# A minibinder against the first helix of a Rhizobium DUF4263 protein

A leucine flanked by a lysine and an arginine sits near the end of the first helix of the target, a DUF4263 domain-containing protein from Rhizobium. A 65-residue, three-helix minibinder was modelled against this mixed hydrophobic and charged surface. Every structure and outcome here came from computation, and nothing was measured at the bench.

Target, possibly one domain of the protein: MERHVRTMLKLREIDRNFKRRSFNDGVYSATFPFVELANDKPVKILKPIYLGQDDPSRILDHGNKWLFTVNRLKQLLPRDIVFAVEGPTGQSSRRRAFQEAIDQFRASDIQVVDATREHELLEAVRS

Starting binder: SLREEVDRVARELEAEFGVSFEASKMLFRLALERMAREHNGPSEEISELAQAYVRKLLKEDSDDD

This is the structural model for those sequences.
């Protein structure tokens, strides 16, 4: 997913606004592929997340990893965090798991947009 | 038709790069819009430019995943 989001940003000529950055609290670390900087300080994170795994448990596990990561590193991260998600096609149990993950992200003040919808991505990165 | 061409190209990009059908359609439409603004010519030439450009960008990032 990171590749098509980067390609979209390049097609709109805004990819230079975002850098890859790592955050570390002394025990836990994670790298985010799209971090917007203002005066060398992180002000926005755009994280592409694929939630179309074949199994509802795998969808929830992957979502929970990134939810944990954001909550663990929260004091280091900018307030403005956007997850650009791509969900499953078909089966209702996978779609229920996807929606549950989305609801959990939003309950933690993470903005969620559809990674296949250009206007949602652009609004999120410009807000 | 334009819709049929977008769908056909998106299926090709999906097969070549593993980018989902919906994401591939979004990328090709954006490339079409950009080529149409930057170039004058028949729609077939604009499409060829857009296909080449989106493939170029996807190849540049193929090793980052």
């Amino acid at each position: 997913m990171e590749r098509h989001v980067r390609t979209m940003l390049k097609l709109r000529e805004i990819d230079r606004n975002f850098k890859r950055r790592s955050f570390n609290d002394g025990v836990y670390s994670a790298t985010f592929p799209f971090v917007e900087l203002a005066n060398d300080k992180p002000v926005k994170i755009l994280k592409p997340i694929y939630l179309g795994q074949d199994d509802p448990s795998r969808i929830l596990d992957h979502g929970n990893k990134w939810l944990f990561t954001v909550n663990r590193l929260k004091q280091l991260l900018p307030r403005d965090i956007v997850f650009a998600v791509e969900g499953p096609t078909g089966q209702s149990s996978r779609r229920r798991a996807f929606q549950e993950a989305i609801d959990q992200f939003r309950a933690s003040d993470i903005q969620v947009v559809d990674a296949t919808r250009e206007h949602e991505l652009l609004e999120a990165v410009r807000s | 038709s334009l819709r049929e061409e977008v769908d056909r190209v998106a299926r090709e990009l999906e097969a070549e790069f593993g980018v989902s059908f919906e994401a591939s359609k979004m990328l090709f439409r954006l490339a079409l819009e950009r080529m149409a603004r930057e170039h004058n010519g028949p729609s077939e030439e604009i499409s060829e430019l857009a296909q080449a450009y989106v493939r170029k960008l996807l190849k540049e990032d193929s090793d980052d995943d």

The binder's second helix lay across target H4, T7, M8 and L11, reaching toward T116 and E118. Its third helix followed target R3, T7, K10 and L11. Each candidate was made from the best design so far and compared with it.

## The edges of the site

The first candidate combined A23->V and D65->K, and predicted affinity fell sharply. Binder A23 had rested against target H4, while the terminal D65 only grazed target E2 and R3. The new complex could not be modelled reliably. Valine may have crowded the histidine, but the two substitutions could not be separated.

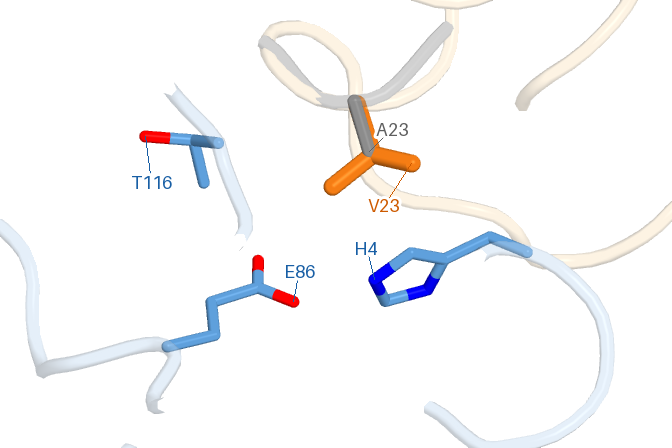
A23->V with target H4, E86 and T116; close-ups show the old side chain in gray, the new one in orange and target residues in blue. Each close-up shows one of several predicted models, with close polar atoms joined by dashes; a bond that most other predictions lack is treated as absent in the text.

L58->I with D65->S was predicted to diminish binding. Binder L58 had touched both R3 and T7 of the target, whereas isoleucine kept only T7, and the serine found no lasting partner. Branching nearer the backbone may have shortened the reach of position 58, though either substitution could have been responsible.

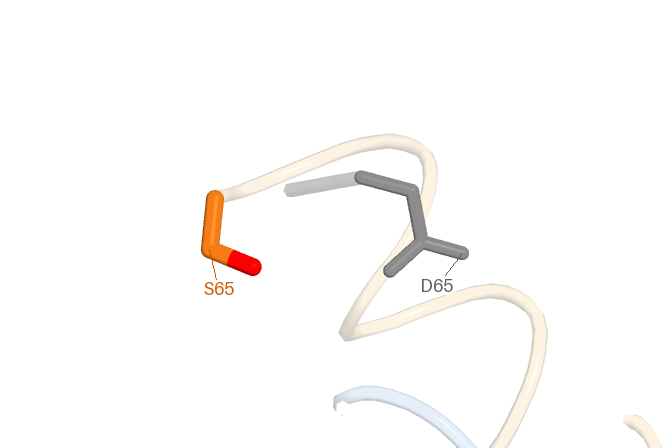
D65->S, with the old binder laid onto the new pose and no target residue near enough to draw.

F17->H, in the binder's first helix, left predicted affinity essentially unchanged, and phenylalanine stayed. Both residues hydrogen-bonded to target R3 through their backbone, which probably explains why the type of ring mattered little.

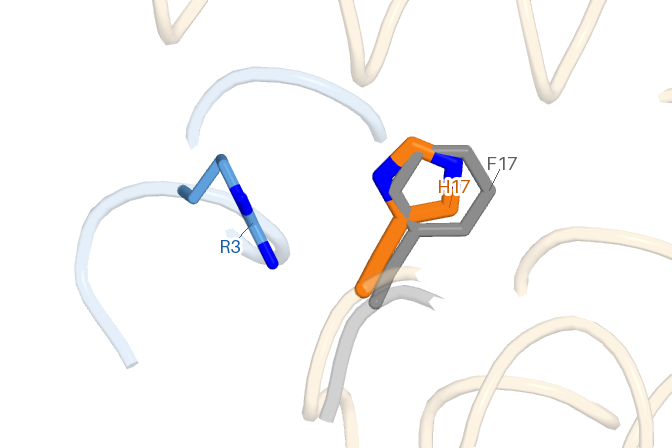
F17->H beside target R3.

## The second helix, from target T116 to L11

Predicted affinity fell with M26->Q and D61->Q. Binder M26 had nestled among target M8, T116, R117, E118 and L121. Glutamine kept T116 and hydrogen-bonded to H4 and the A115 backbone, but gave up the rest. Q61 retained target R3 and R6 and added a hydrogen bond to T7. Elsewhere, binder V19 lost target H4, and binder E60 lost its salt bridge to target K10. The new hydrogen bonds apparently did not repay these losses, though neither substitution was tested alone.

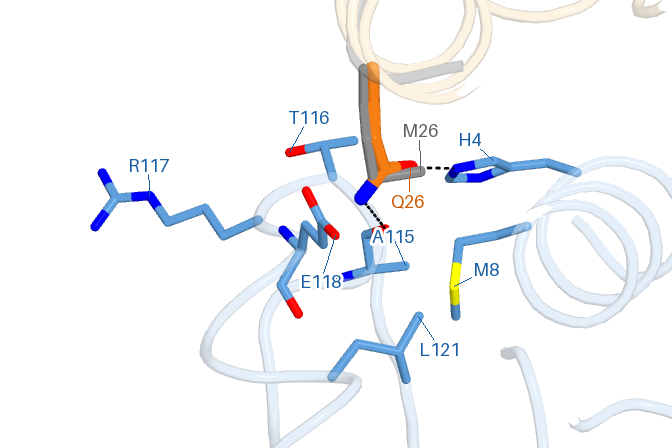
M26->Q among target H4, M8, A115, T116, R117, E118 and L121.

E22->Y was predicted to diminish binding. The glutamate had leaned on target T116, and the tyrosine variant gave no trustworthy pose from which to read contacts.

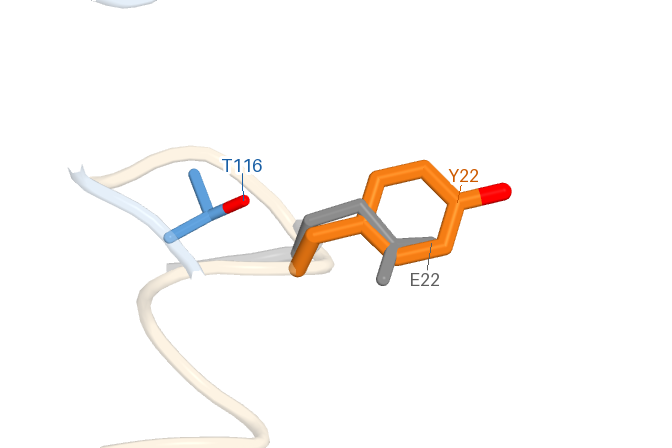
E22->Y next to target T116.

With E22->V, predicted affinity also fell. Valine still touched target T116, so the contacts did not explain the drop. Since both replacements fared worse, glutamate's charge or its greater comfort in a helix may have mattered.

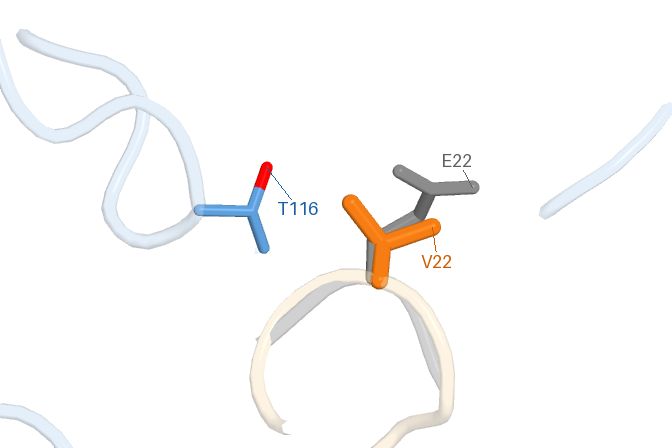
E22->V next to target T116.

L30->I was predicted to boost binding, giving a new best design so far. Leucine had contacted target M8, L11 and E118; isoleucine kept the last two and exchanged M8 for R12. Binder R34, a turn further along, also gained a hydrogen bond to the target's L11 backbone. The same hydrophobic volume, differently shaped, seemed to seat the binder better against the end of the target helix.

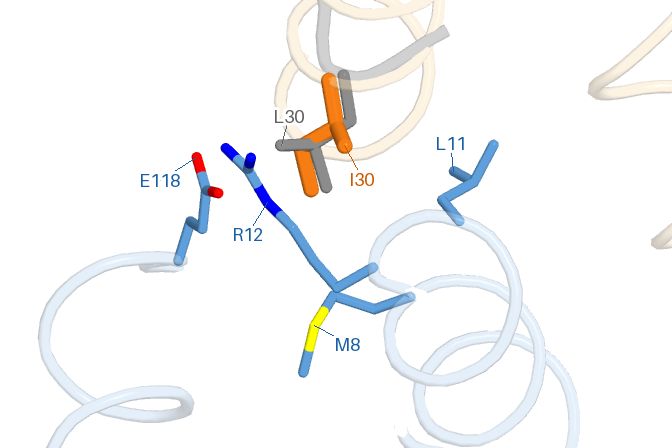
L30->I with target M8, L11, R12 and E118.

## The third helix along target R3 to K10

On the I30 background, L58->F with E60->P sent predicted affinity down steeply. Binder L58 had covered target R3 and T7, while E60 only brushed K10. No dependable pose emerged. Proline lacks the amide hydrogen that a helix needs and was a natural suspect, but the larger ring at 58 may also have contributed.

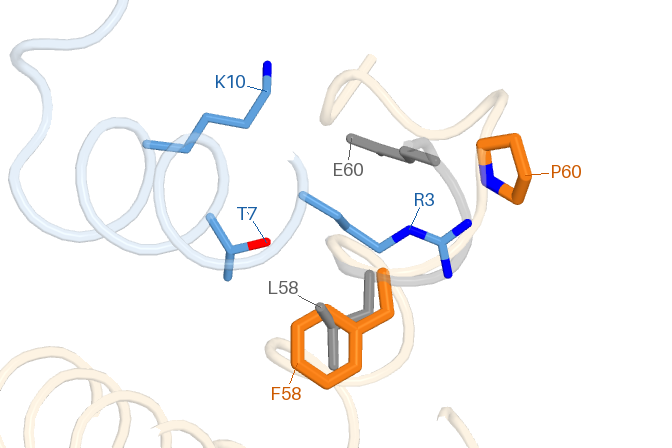
L58->F and E60->P with target R3, T7 and K10.

Predicted affinity rose with D61->F, which joined I30 in the best design so far. The aspartate had touched target R3 and formed a salt bridge with R6. Phenylalanine gave up that charge pair and lay against R6, T7 and K10. Arginine and lysine have long hydrocarbon stems, and covering these and the threonine with a ring was probably worth more than an exposed salt bridge.

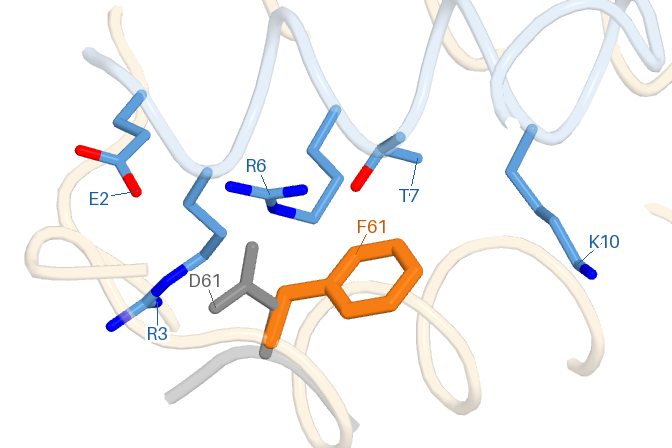
D61->F with target E2, R3, R6, T7 and K10.

## The central contacts around target M8 and L11

I30->Y was predicted to diminish binding severely. Isoleucine had fitted between target L11, R12 and E118, and with tyrosine the binder could not be placed with any certainty. A space that accepted leucine and isoleucine was probably too tight for a phenol ring.

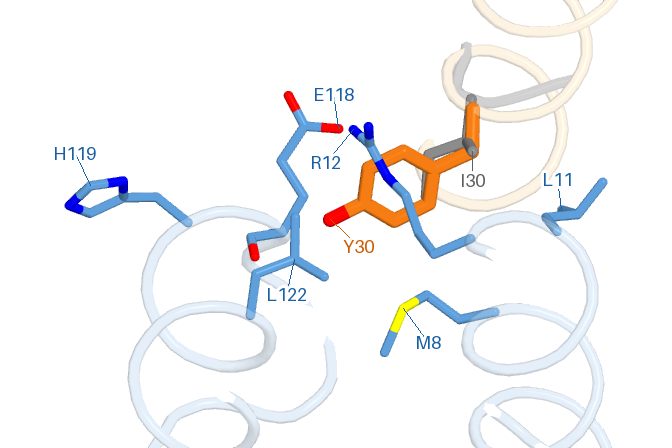
I30->Y among target M8, L11, R12, E118, H119 and L122.

L27->M lowered predicted affinity. Binder L27 had contacted target H4, T7 and M8; methionine lost M8, although binder F61 picked up target R3. The slimmer, more flexible side chain may have filled this central spot less well.

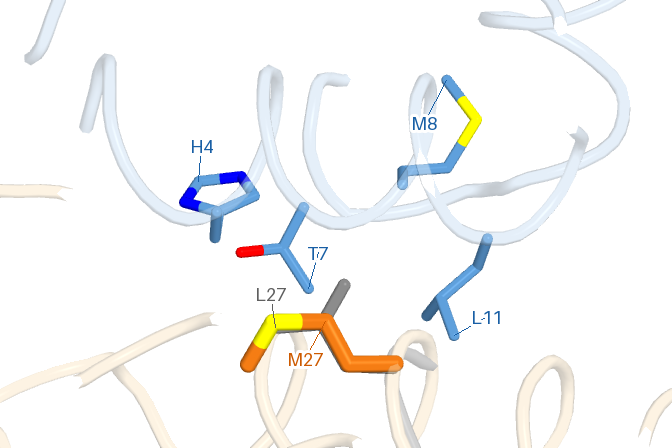
L27->M with target H4, T7, M8 and L11.

A large fall in predicted affinity followed R34->V with L58->D. Binder R34 had hydrogen-bonded to the target's L11 backbone and formed a salt bridge with E13, neither of which a valine side chain can do. Aspartate put a charge where leucine had covered target R3 and T7. Either could have been costly, and the modelled pose was too uncertain to say more.

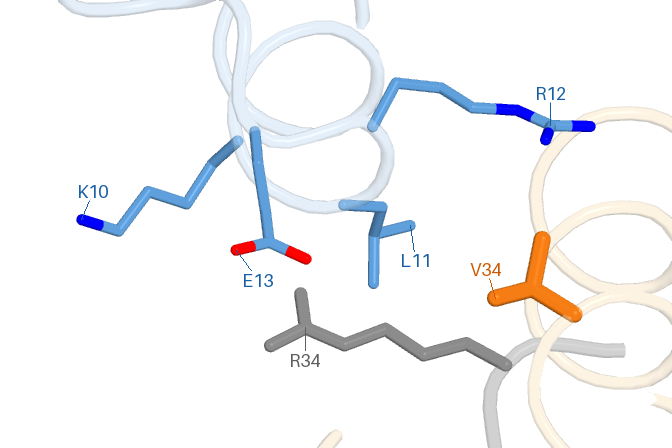
R34->V with target K10, L11, R12 and E13, the variant laid onto the earlier design's pose.

M26->R together with I30->R was predicted to diminish binding greatly. These binder residues had supplied hydrophobic contact from target M8 and L121 across to L11, and the double variant had no credible pose. Although both lay beside target E118, burying two long, charged side chains likely cost more than any salt bridge could return.

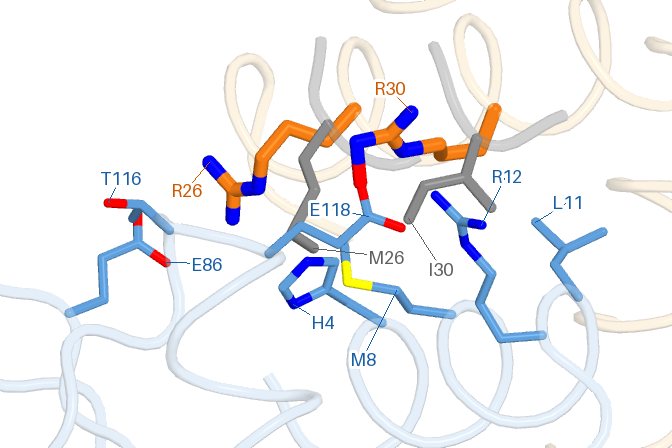
M26->R and I30->R with target H4, M8, L11, R12, E86, T116 and E118.

## The first helix, third helix and tail

A10->G with S62->G made no real difference to predicted affinity and was not kept. Binder position 10 made no consistent contact with the target before or after. S62 had skimmed target E2 and R3, and glycine still skimmed R3, so there was little interface to lose.

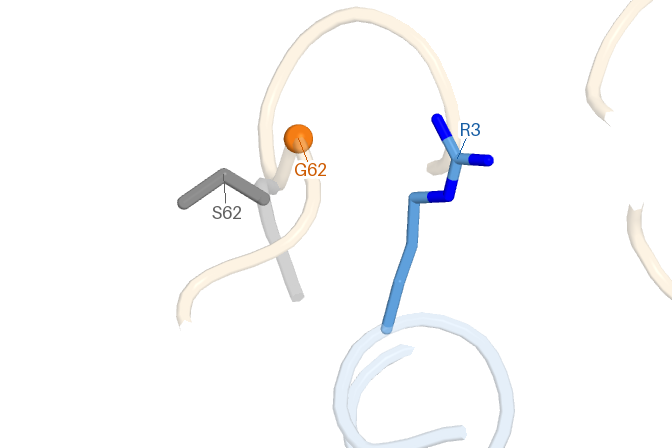
S62->G near target R3.

F17->H, now in the design carrying I30 and F61, again left predicted affinity level and was set aside. Its backbone hydrogen bond to target R3 persisted, and binder F61 gained contact with that arginine without evident benefit.

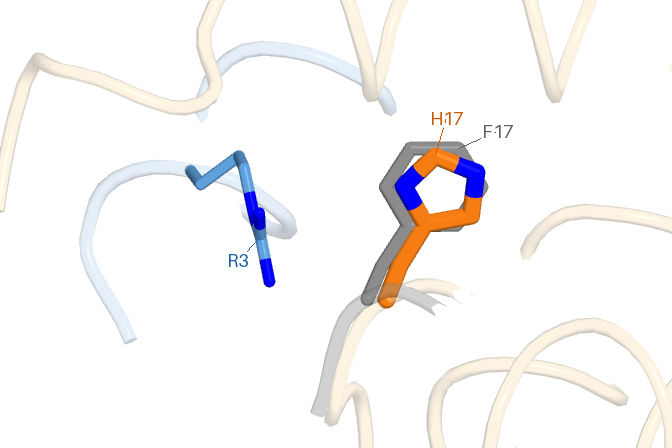
F17->H with target R3.

Predicted affinity dropped sharply with L57->K and D65->S. Binder L57 had spanned target T7, K10 and L11, whereas lysine kept only K10, bringing positive charges together. Position 65 lost a backbone hydrogen bond with target R20, while binder F61 gained target R3. Lost hydrophobic contact and repulsion at 57 offered the likelier explanation, though the serine's share was unknown.

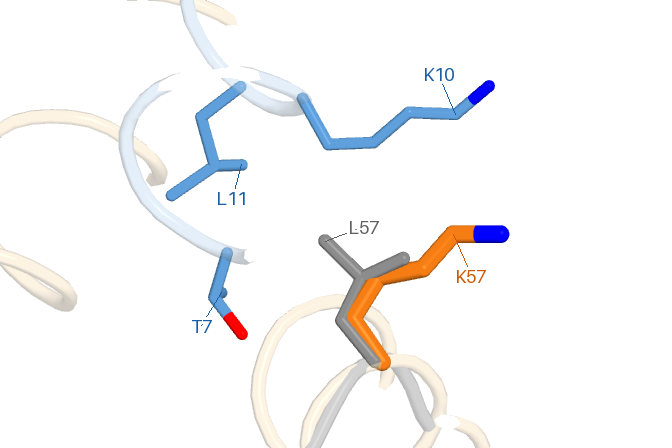
L57->K facing target T7, K10 and L11.

D65->E left predicted binding about where it was, and aspartate remained. The backbone hydrogen bond with target R20 gave way to faint contacts with target M1, K47, P48, H62 and W66. Such a shift at no apparent cost suggested a mobile tail.

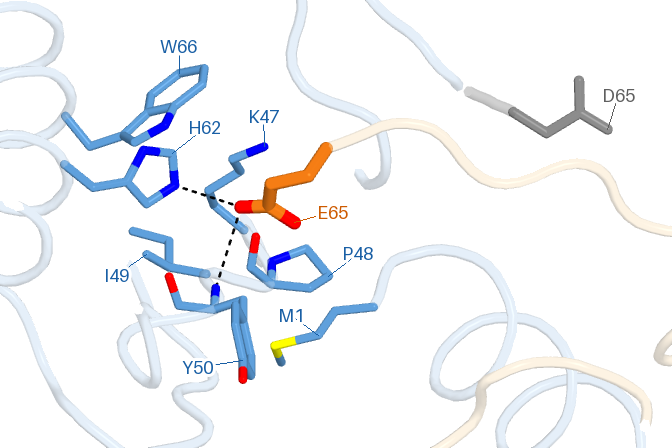
D65->E with target M1, K47, P48, I49, Y50, H62 and W66, the old binder laid onto the new pose.

V54->L with S62->Q was predicted to boost binding, and both were kept. Binder V54 had made no regular contact with the target, while the longer leucine just reached T7 and L11. Q62 grazed target R3, as serine had, and binder F61 gained contact with R3, as it also had in less successful candidates. Leucine may have filled out the hydrophobic face, and both new residues suit a helix, but these light contacts did not establish a cause.

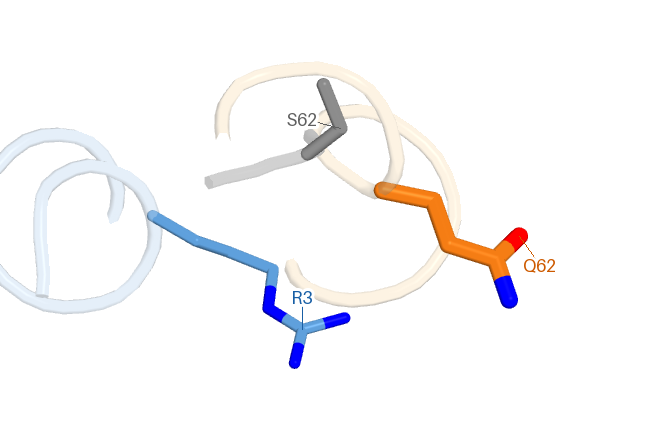
S62->Q near target R3.

## The whole interface

The best design overall carried L30->I, V54->L, D61->F and S62->Q. Its interface was modelled with confidence, and its predicted affinity was far above that of the starting binder.

Final binder: SLREEVDRVARELEAEFGVSFEASKMLFRIALERMAREHNGPSEEISELAQAYLRKLLKEFQDDD

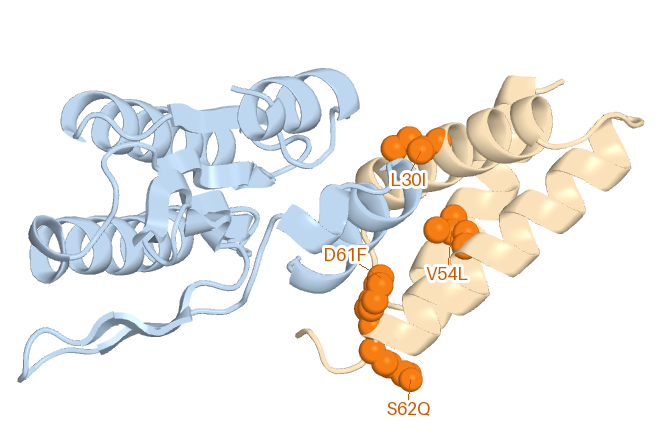
The final complex, with the target in pale blue, the binder in pale orange and side chains that differ from the start as orange spheres.

The predictions favored a hydrophobic binder face along target H4, T7, M8 and L11, with polar residues at its rim. The clearest preferences came from single substitutions: isoleucine over leucine or tyrosine at binder position 30, leucine over methionine at 27, phenylalanine over aspartate at 61, and glutamate over valine or tyrosine at 22. The result at 61 suggested that even the target's basic R6 and K10 could be well served by a ring against their stems.

Paired substitutions gave weaker support for keeping binder A23 small, M26 hydrophobic, L57 and L58 as leucines, and R34 within hydrogen-bonding reach of the target's L11 backbone. L54 and Q62 were favored as a pair. Binder positions 10, 17 and 65 tolerated glycine, histidine and glutamate, respectively, without gain.

The predictions argued against a bulky ring at 30 and, less directly, against charge at 26, 30, 57 or 58 and proline in the third helix. What they favored for this target was closely fitted nonpolar contact along its first helix.